# Mutational analysis of a minibinder against a Burkholderiaceae surface antigen domain-containing protein

Target sequence, possibly one domain of the protein: MHIRSSSYGRLGRLGRRQLQLAVCSVFLSYAAGSYAANLGFLMNTPISYMKQRDLQQLNRAARMALDSKQDGEALDWNNDGTGNSVHVEGTITPLNTRKDGDRSCRTLAIVAKAKGQTQTWAPTACKDDAPDSKWQLLKQ

Starting binder, 83 residues: QPLPDPDVFPFIDDNHPDRVHINYDDGEPEVVPAKSEEDALRVAAEYNGLGDIDFEKYPTYEALKEELRKRGVRFFLDLILAD

Here is the predicted structure of the unmutated complex.
């Protein structure tokens, strides 16, 4: 094997078989040998606790916010009733409603809180003007 | 009866793309750190049973991410409004 690189898809990665083994070995060594200031990245975050039913509840709230809330008006959401022992809650706030040709777009500020931590995302959602179209996120 | 297979769906949070999130149905979640964003895609592929992908076919982060997305690797923002 001639060259190893830290970037996937670049020259310098080992061959495929050794790359697969190296990923497992490097992962274990990385966990043991990476004492740099980045150890904080090992913490769980609110979405680490969300399961499929929690995501379904978030998605229902997101659609309701996009359909019924004004820009800057937050919709509260939580995961009550999903069966998850970890409580997750937050807000969804549409922002910056605008037209883009034949479609409407809104920034969708999503907040999730769990276990004393908070995460936020602000993707753009768009919907065609057709009466039965659905809101969809633009690919990030 | 064998131990319940956890309802595991490994996914990547676009805000922390150097790690893979592992949810278990009956346990504490785990975060699997990776050496880089590119290595996190490989880790996610391994957890999804896709470790035999020819990664050299996908020379950019975006190309590999798109191929893994097509094969069912989950990215958090892709799950929003996807119902």
């Amino acid at each position: 094997m001639h060259i190893r690189s830290s970037s996937y898809g670049r020259l310098g990665r080992l061959g495929r078989r050794q790359l697969q083994l190296a990923v497992c070995s490097v992962f274990l060594s990385y966990a043991a040998g990476s004492y740099a200031a980045n150890l904080g990245f090992l913490m769980n975050t609110p979405i680490s606790y969300m399961k499929q039913r929690d995501l379904q509840q978030l998605n229902r709230a997101a659609r309701m916010a996009l359909d019924s809330k004004q820009d800057g008006e937050a919709l509260d959401w939580n995961n009550d009733g999903t069966g998850n022992s970890v409580h997750v809650e937050g807000t969804i706030t549409p922002l910056n409603t605008r037209k883009d040709g034949d479609r409407s777009c809104r920034t969708l500020a999503i907040v999730a809180k769990a276990k004393g931590q908070t995460q936020t995302w602000a993707p753009t959602a768009c919907k065609d003007d057709a009466p039965d179209s659905k809101w969809q996120l633009l690919k990030q | 009866q064998p131990l319940p297979d956890p309802d595991v769906f490994p996914f990547i949070d676009d805000n922390h793309p150097d790690r893979v999130h592992i949810n278990y149905d009956d346990g504490e979640p785990e975060v699997v750190p990776a050496k880089s964003e590119e290595d996190a895609l490989r880790v996610a592929a391994e957890y999804n049973g896709l470790g035999d992908i020819d990664f050299e076919k996908y020379p950019t982060y975006e190309a590999l991410k798109e191929e893994l997305r097509k094969r069912g690797v989950r990215f958090f923002l892709d799950l929003i409004l996807a119902d």

The site combines a helical stretch of the target (M43 to L66), a strand (Q119 to W121) and a C-terminal loop (W135 to K139). The binder's third helix lays F76, L77, I80 and L81 against a largely hydrophobic surface that includes target I47, L55, L58, W121 and L137. Binder strands and loops add packing and hydrogen bonds alongside.

All structures and binding outcomes here are predictions, with no experimental measurements behind them. Each mutant is made from and compared with the running best, initially the starting binder, and mutations carry forward only where stated.

## 1. A34L+S36T+F76N

This mutant is predicted to bind far worse, and the model cannot place it reliably. Binder A34 and S36 have no stable target contacts, whereas F76 rests on target I47, L55 and W121. Trading that ring for a small polar amide is the likeliest cause, though it is not tested alone.

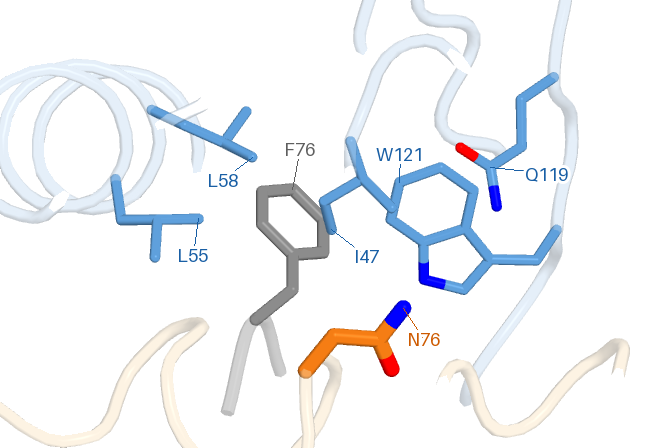
F76N near target I47, L55 and W121, with the old side chain gray, the new one orange and target residues blue. Only one of the repeated predictions is pictured each time, with dashes for its possible hydrogen bonds; the text counts only contacts that most of the models share.

## 2. N23S+I80W+L81Q

Predicted binding is reduced, and the binder docks differently. S23 keeps the hydrogen bond to the target M50 backbone, but residue 80 leaves target L58 and L137 for K134. Q81 loses the leucine's hold between target A62, R63 and L66 and the C-terminal loop. Added bulk and polarity may together dislodge the helix end.

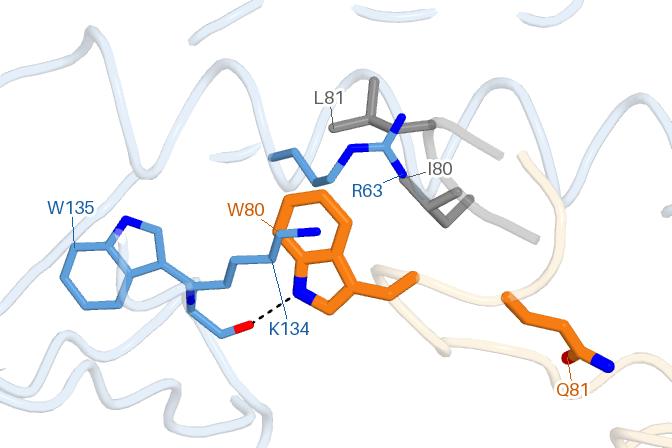
L81Q and I80W near target R63, K134 and W135, with the old binder superposed on the new pose.

## 3. R19E+L81A+D83S

The combination is predicted to be highly damaging and gives no dependable pose. Binder R19 only grazes target M43. The other mutations probably matter more: alanine cannot fill the space of L81, and serine lacks the charge with which D83 pairs with target R63.

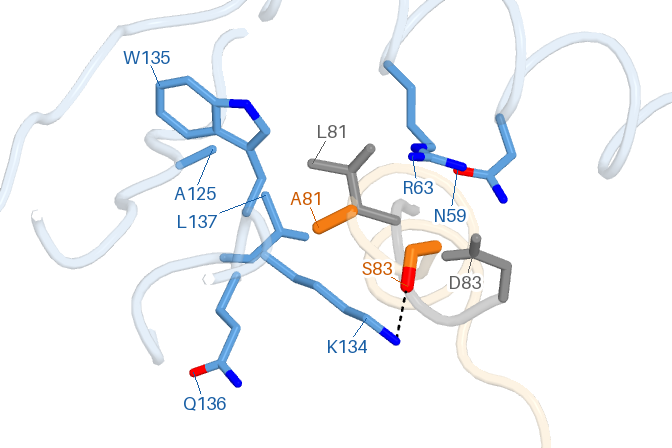
L81A and D83S near target N59, R63, W135 and L137.

## 4. G27A

G27A is predicted to be tolerated, without clear gain. The pose shifts, but this binder loop residue gives up only a glancing contact with target K51.

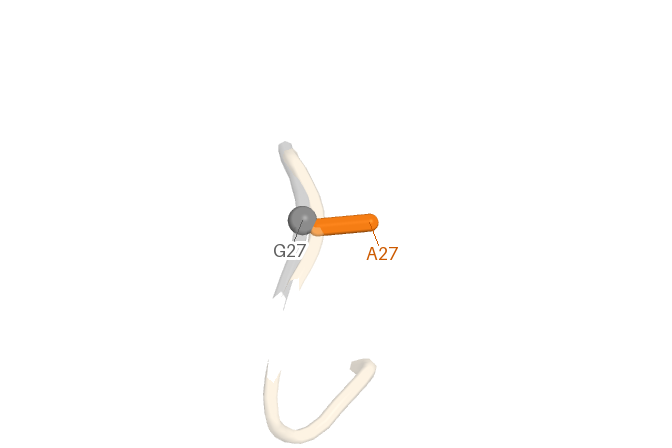
G27A, with the old binder superposed on the new pose and no target residue close enough to draw.

## 5. N15F+F76N+L81K

By the model, this mutant is much less likely to bind, and its placement is uncertain. N15F removes the amide that bonds to the target T120 backbone, while F76N and L81K put polar or charged groups where hydrophobic side chains meet the target. Any of these could contribute.

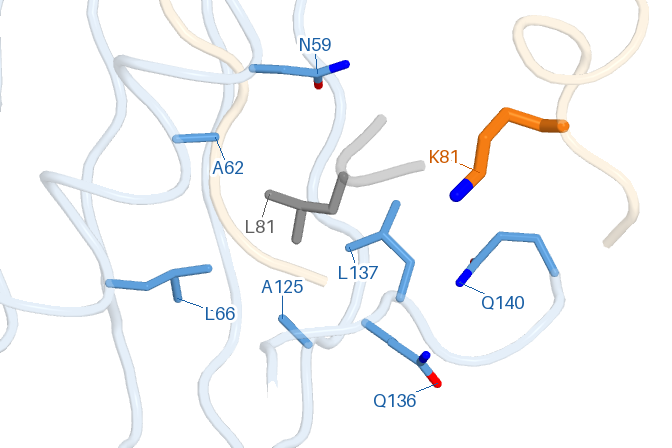
L81K near target A62, L66 and L137, with the mutant superposed on the earlier pose.

## 6. E38D

Predicted binding is essentially unchanged, despite a shifted pose. The mutation preserves charge in the binder's first helix, and neither side chain steadily touches the target.

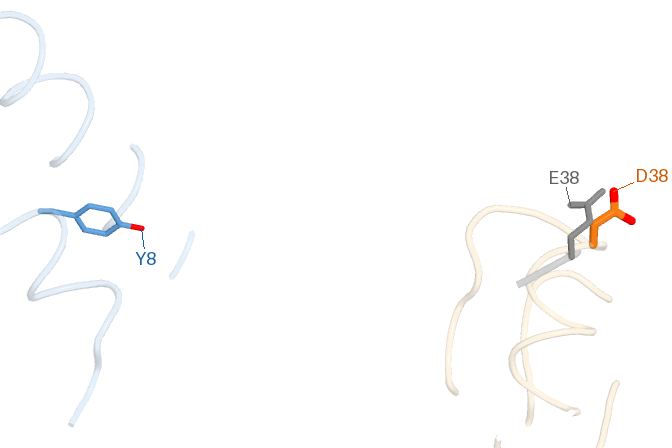
E38D with target Y8.

## 7. F9Q

F9Q is predicted to be harmless. This residue in the binder's first strand stops packing against target Q52 and L55, and binder I80 slips off target L58. The ring thus appears dispensable despite its place at the interface.

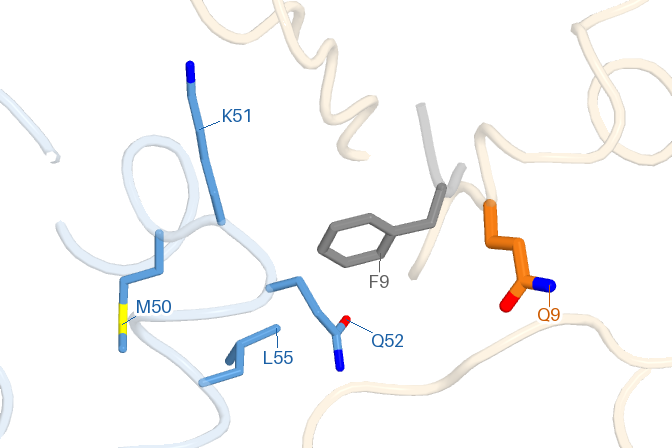
F9Q near target K51, Q52 and L55.

## 8. R19Q+N23D+Y24H

Together, these second-strand mutations are predicted to be harmful. Residue 23 exchanges its hydrogen bond to the target M50 backbone for packing and a salt bridge with target K51, to which binder H24 retains a backbone bond. Q19 no longer brushes target M43, and binder H21 and V31 lose their links to target S48 and N44. The salt bridge apparently does not offset the losses.

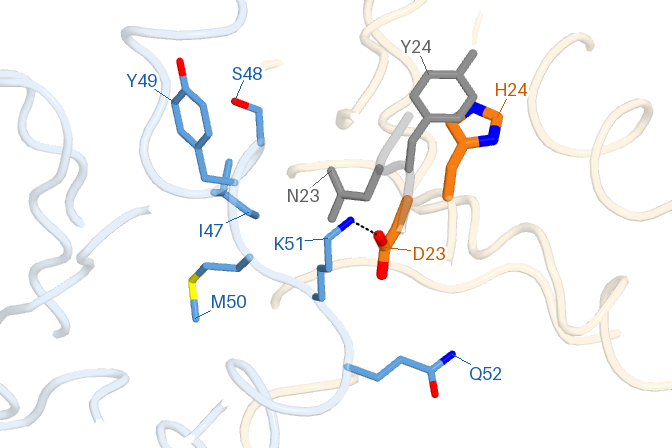
N23D and Y24H near target S48, M50 and K51.

## 9. V31N+I53G+E56Y

The mutant is predicted to bind worse. In the binder's third strand, V31 lies against target N44, whereas N31 only skims target M43 and S48. Binder H21 still touches target S48 but loses its hydrogen bond. Loop positions 53 and 56 stay off the interface, although they could affect the fold.

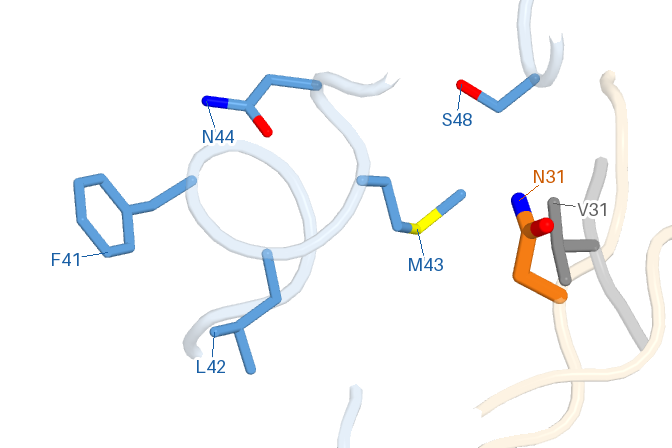
V31N near target M43, N44 and S48.

## 10. P29L

P29L reduces predicted binding. The loop proline sits on target S48 and Y49, the leucine on target N44 and S48. Hydrogen bonds from binder N23 and Y24 to target M50 and K51 disappear, as does the packing of binder V31. Proline's rigidity may keep the neighboring strands aligned with the target.

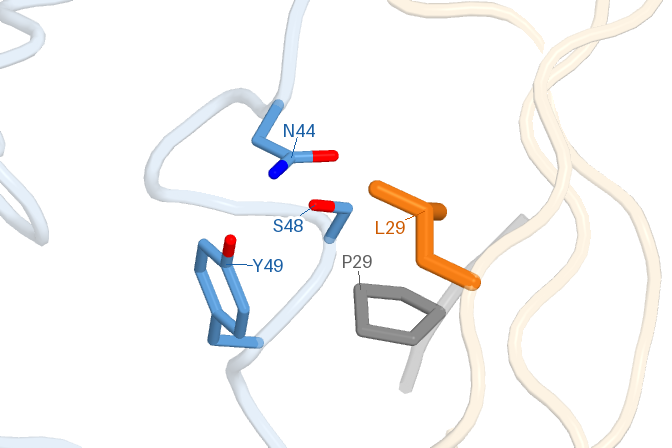
P29L near target N44, S48 and Y49.

## 11. E37P

E37P is predicted to be advantageous and joins the running best. Neither residue has a lasting target contact, and the shifted pose separates binder V31 from target N44, so contacts do not explain the gain. Proline might act indirectly by restricting the backbone of the first helix.

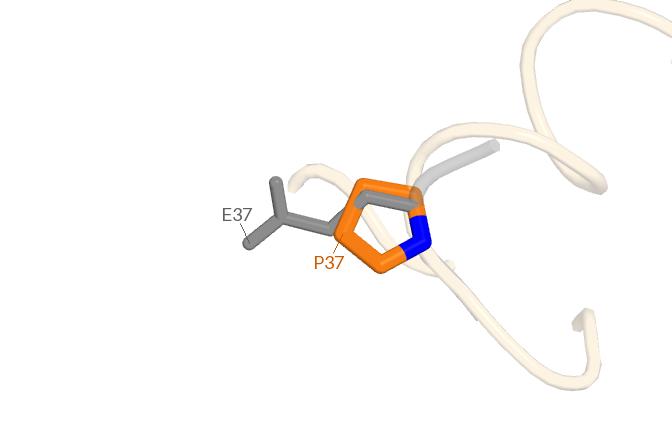
E37P, with the old binder superposed on the new pose and no target residue within drawing range.

## 12. F9Y+E46Y+D83V

The model rates this mutant less likely to bind. Y9 reaches target Q52, which F9 no longer does in the running best, and Y46 finds no stable partner. V83 forfeits the salt bridge to target R63, and backbone bonding to target N59 moves from binder L81 to I80 and A82. This rearranged helix end may account for the decline.

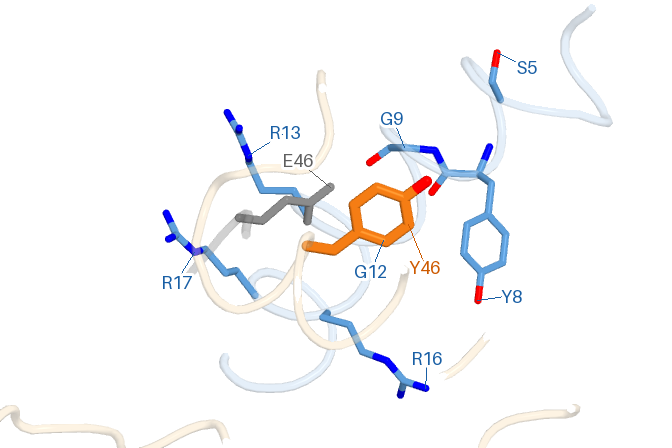
E46Y with target Y8, R13, R16 and R17.

## 13. E30D+L79T+L81M

These mutations are predicted to be damaging. Residue 30 stays out of contact, and T79 keeps the backbone bond to target N59. M81 preserves much of the leucine's packing but releases target W135 and Q136, so a flexible, unbranched chain may fit less well here.

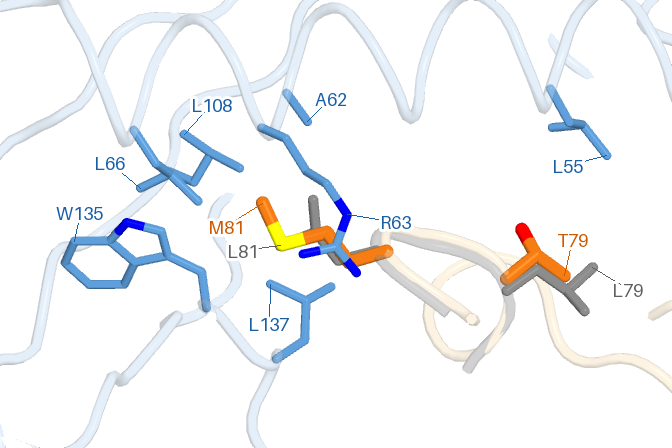
L81M and L79T near target L55, R63, L66 and L137.

## 14. L79I

L79I is predicted to bind worse. Isoleucine retains the backbone bond to target N59 and adds contact with target L55, and packing also grows elsewhere. However, binder I80 leaves target L137, and L81 loses its bond to target N59. Branching next to the backbone may distort the third helix.

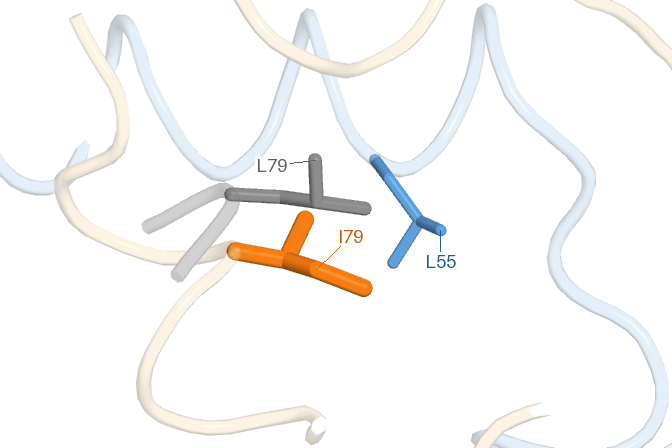
L79I beside target L55.

## 15. L77I

Predicted binding is reduced by L77I. The residue still meets target W121, P123 and L137 but no longer Q140, and binder I80 parts from target L58. Since these side chains are similarly hydrophobic, shape or helix preference probably makes the difference.

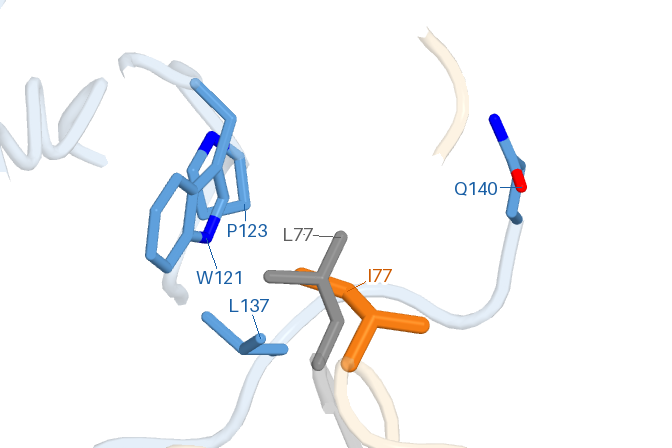
L77I near target W121, P123, L137 and Q140.

## 16. F76Y+L79K+L81V

This set is predicted to be very harmful, leaving no trustworthy pose. It adds a hydroxyl where F76 meets target I47, L55 and W121, a charge where the backbone bonds to target N59, and a shorter side chain in place of the well-packed L81. Their separate effects are unresolved.

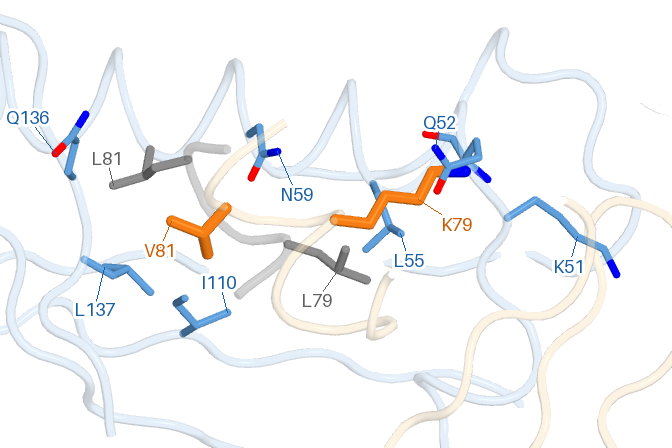
L81V and L79K near target L55, N59 and L137, with the mutant superposed on the earlier pose.

## 17. D5T+N15Q+L81I

Predicted binding is improved, and all three mutations enter the running best. Residue 5 remains off the interface. The longer Q15 keeps the asparagine's contacts with target T120 and W121 and adds a hydrogen bond to target Q119.

Residue 81 leaves the target helix around N59 and R63, lying instead against target P123, Q136 and L137. Binder D83 loses its salt bridge, while binder F11 reaches target L55 and binder R19 bonds to the target M43 backbone. This mutant alone cannot apportion the benefit.

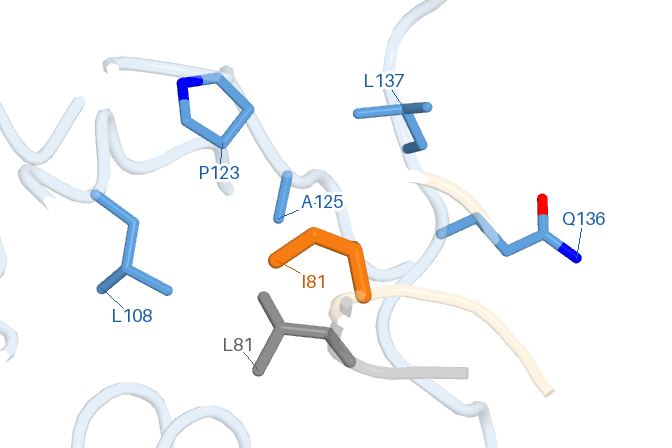
L81I near target P123, Q136 and L137, with the old binder superposed on the new pose.

## 18. F11Y

F11Y is predicted to be helpful and is carried forward. The first-strand phenylalanine presses against target I47 and L55. Tyrosine keeps the latter contact and hydrogen-bonds to the target I47 backbone, suggesting that its hydroxyl satisfies a polar group beside the hydrophobic patch.

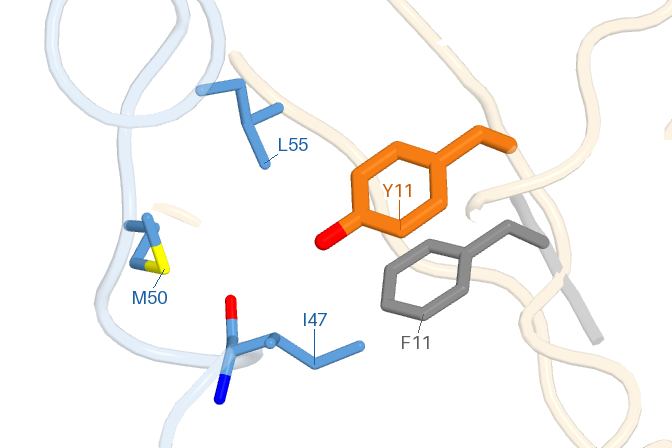
F11Y near target I47, M50 and L55.

## 19. I81L

Restoring leucine makes the binder far less likely to bind, by the model. Whereas I81 touches target Q136 and L137, L81 also regains its packing against target A62, R63, L66 and W135 and its backbone bonds to target N59 and R63. Some contacts return elsewhere, but binder Y11 leaves target L55 and binder D13 loses its bond and packing with target W121. Isoleucine is therefore favored in this background, perhaps because it lets the rest of the binder seat better.

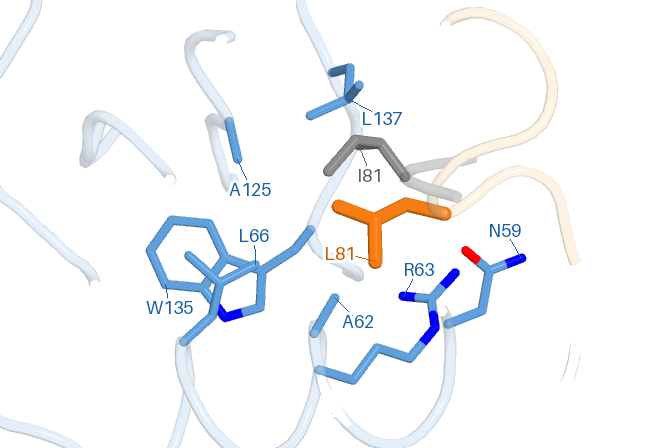
I81L near target N59, R63, L66, W135 and L137.

## Final design and interface preferences

The overall best is mutant 18, which carries D5T+F11Y+N15Q+E37P+L81I. It has a confidently modelled interface and is predicted to bind far better than the start.

Final sequence: QPLPTPDVFPYIDDQHPDRVHINYDDGEPEVVPAKSPEDALRVAAEYNGLGDIDFEKYPTYEALKEELRKRGVRFFLDLIIAD

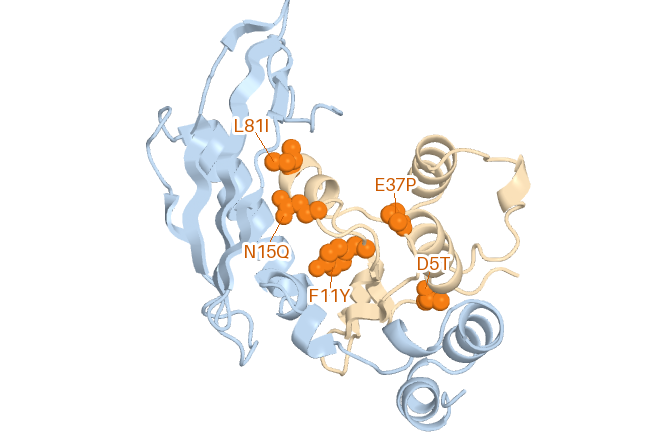
The final complex, with the target pale blue, the binder pale orange and side chains that differ from the start as orange spheres.

The predictions favor a hydrophobic helix face with specific shapes: F76 against target I47, L55, L58 and W121, L77 against target W121, P123 and L137, and I80 against target L58. The binder backbone at 79 and 80 bonds to target N59. Leucine is preferred to isoleucine at 77 and 79, while the reverse holds at 81 in the final background, beside target Q136 and L137.

Around this core, the favored design uses side chains that both pack and hydrogen-bond. Y11 and R19 bond to the target backbone at I47 and M43, while D13 and Q15 engage target Q119 to W121. Binder E28 and E66 pair with target K51 and K139, although neither is tested by mutation. Proline is favored at 29, against target Y49, and at 37, outside the interface.

The predictions disfavor combinations that put polar residues at 76, 79 or 81, enlarge 80 or shrink 81. They also caution against judging a side chain by its own contacts, since a local gain can accompany worse predicted binding overall.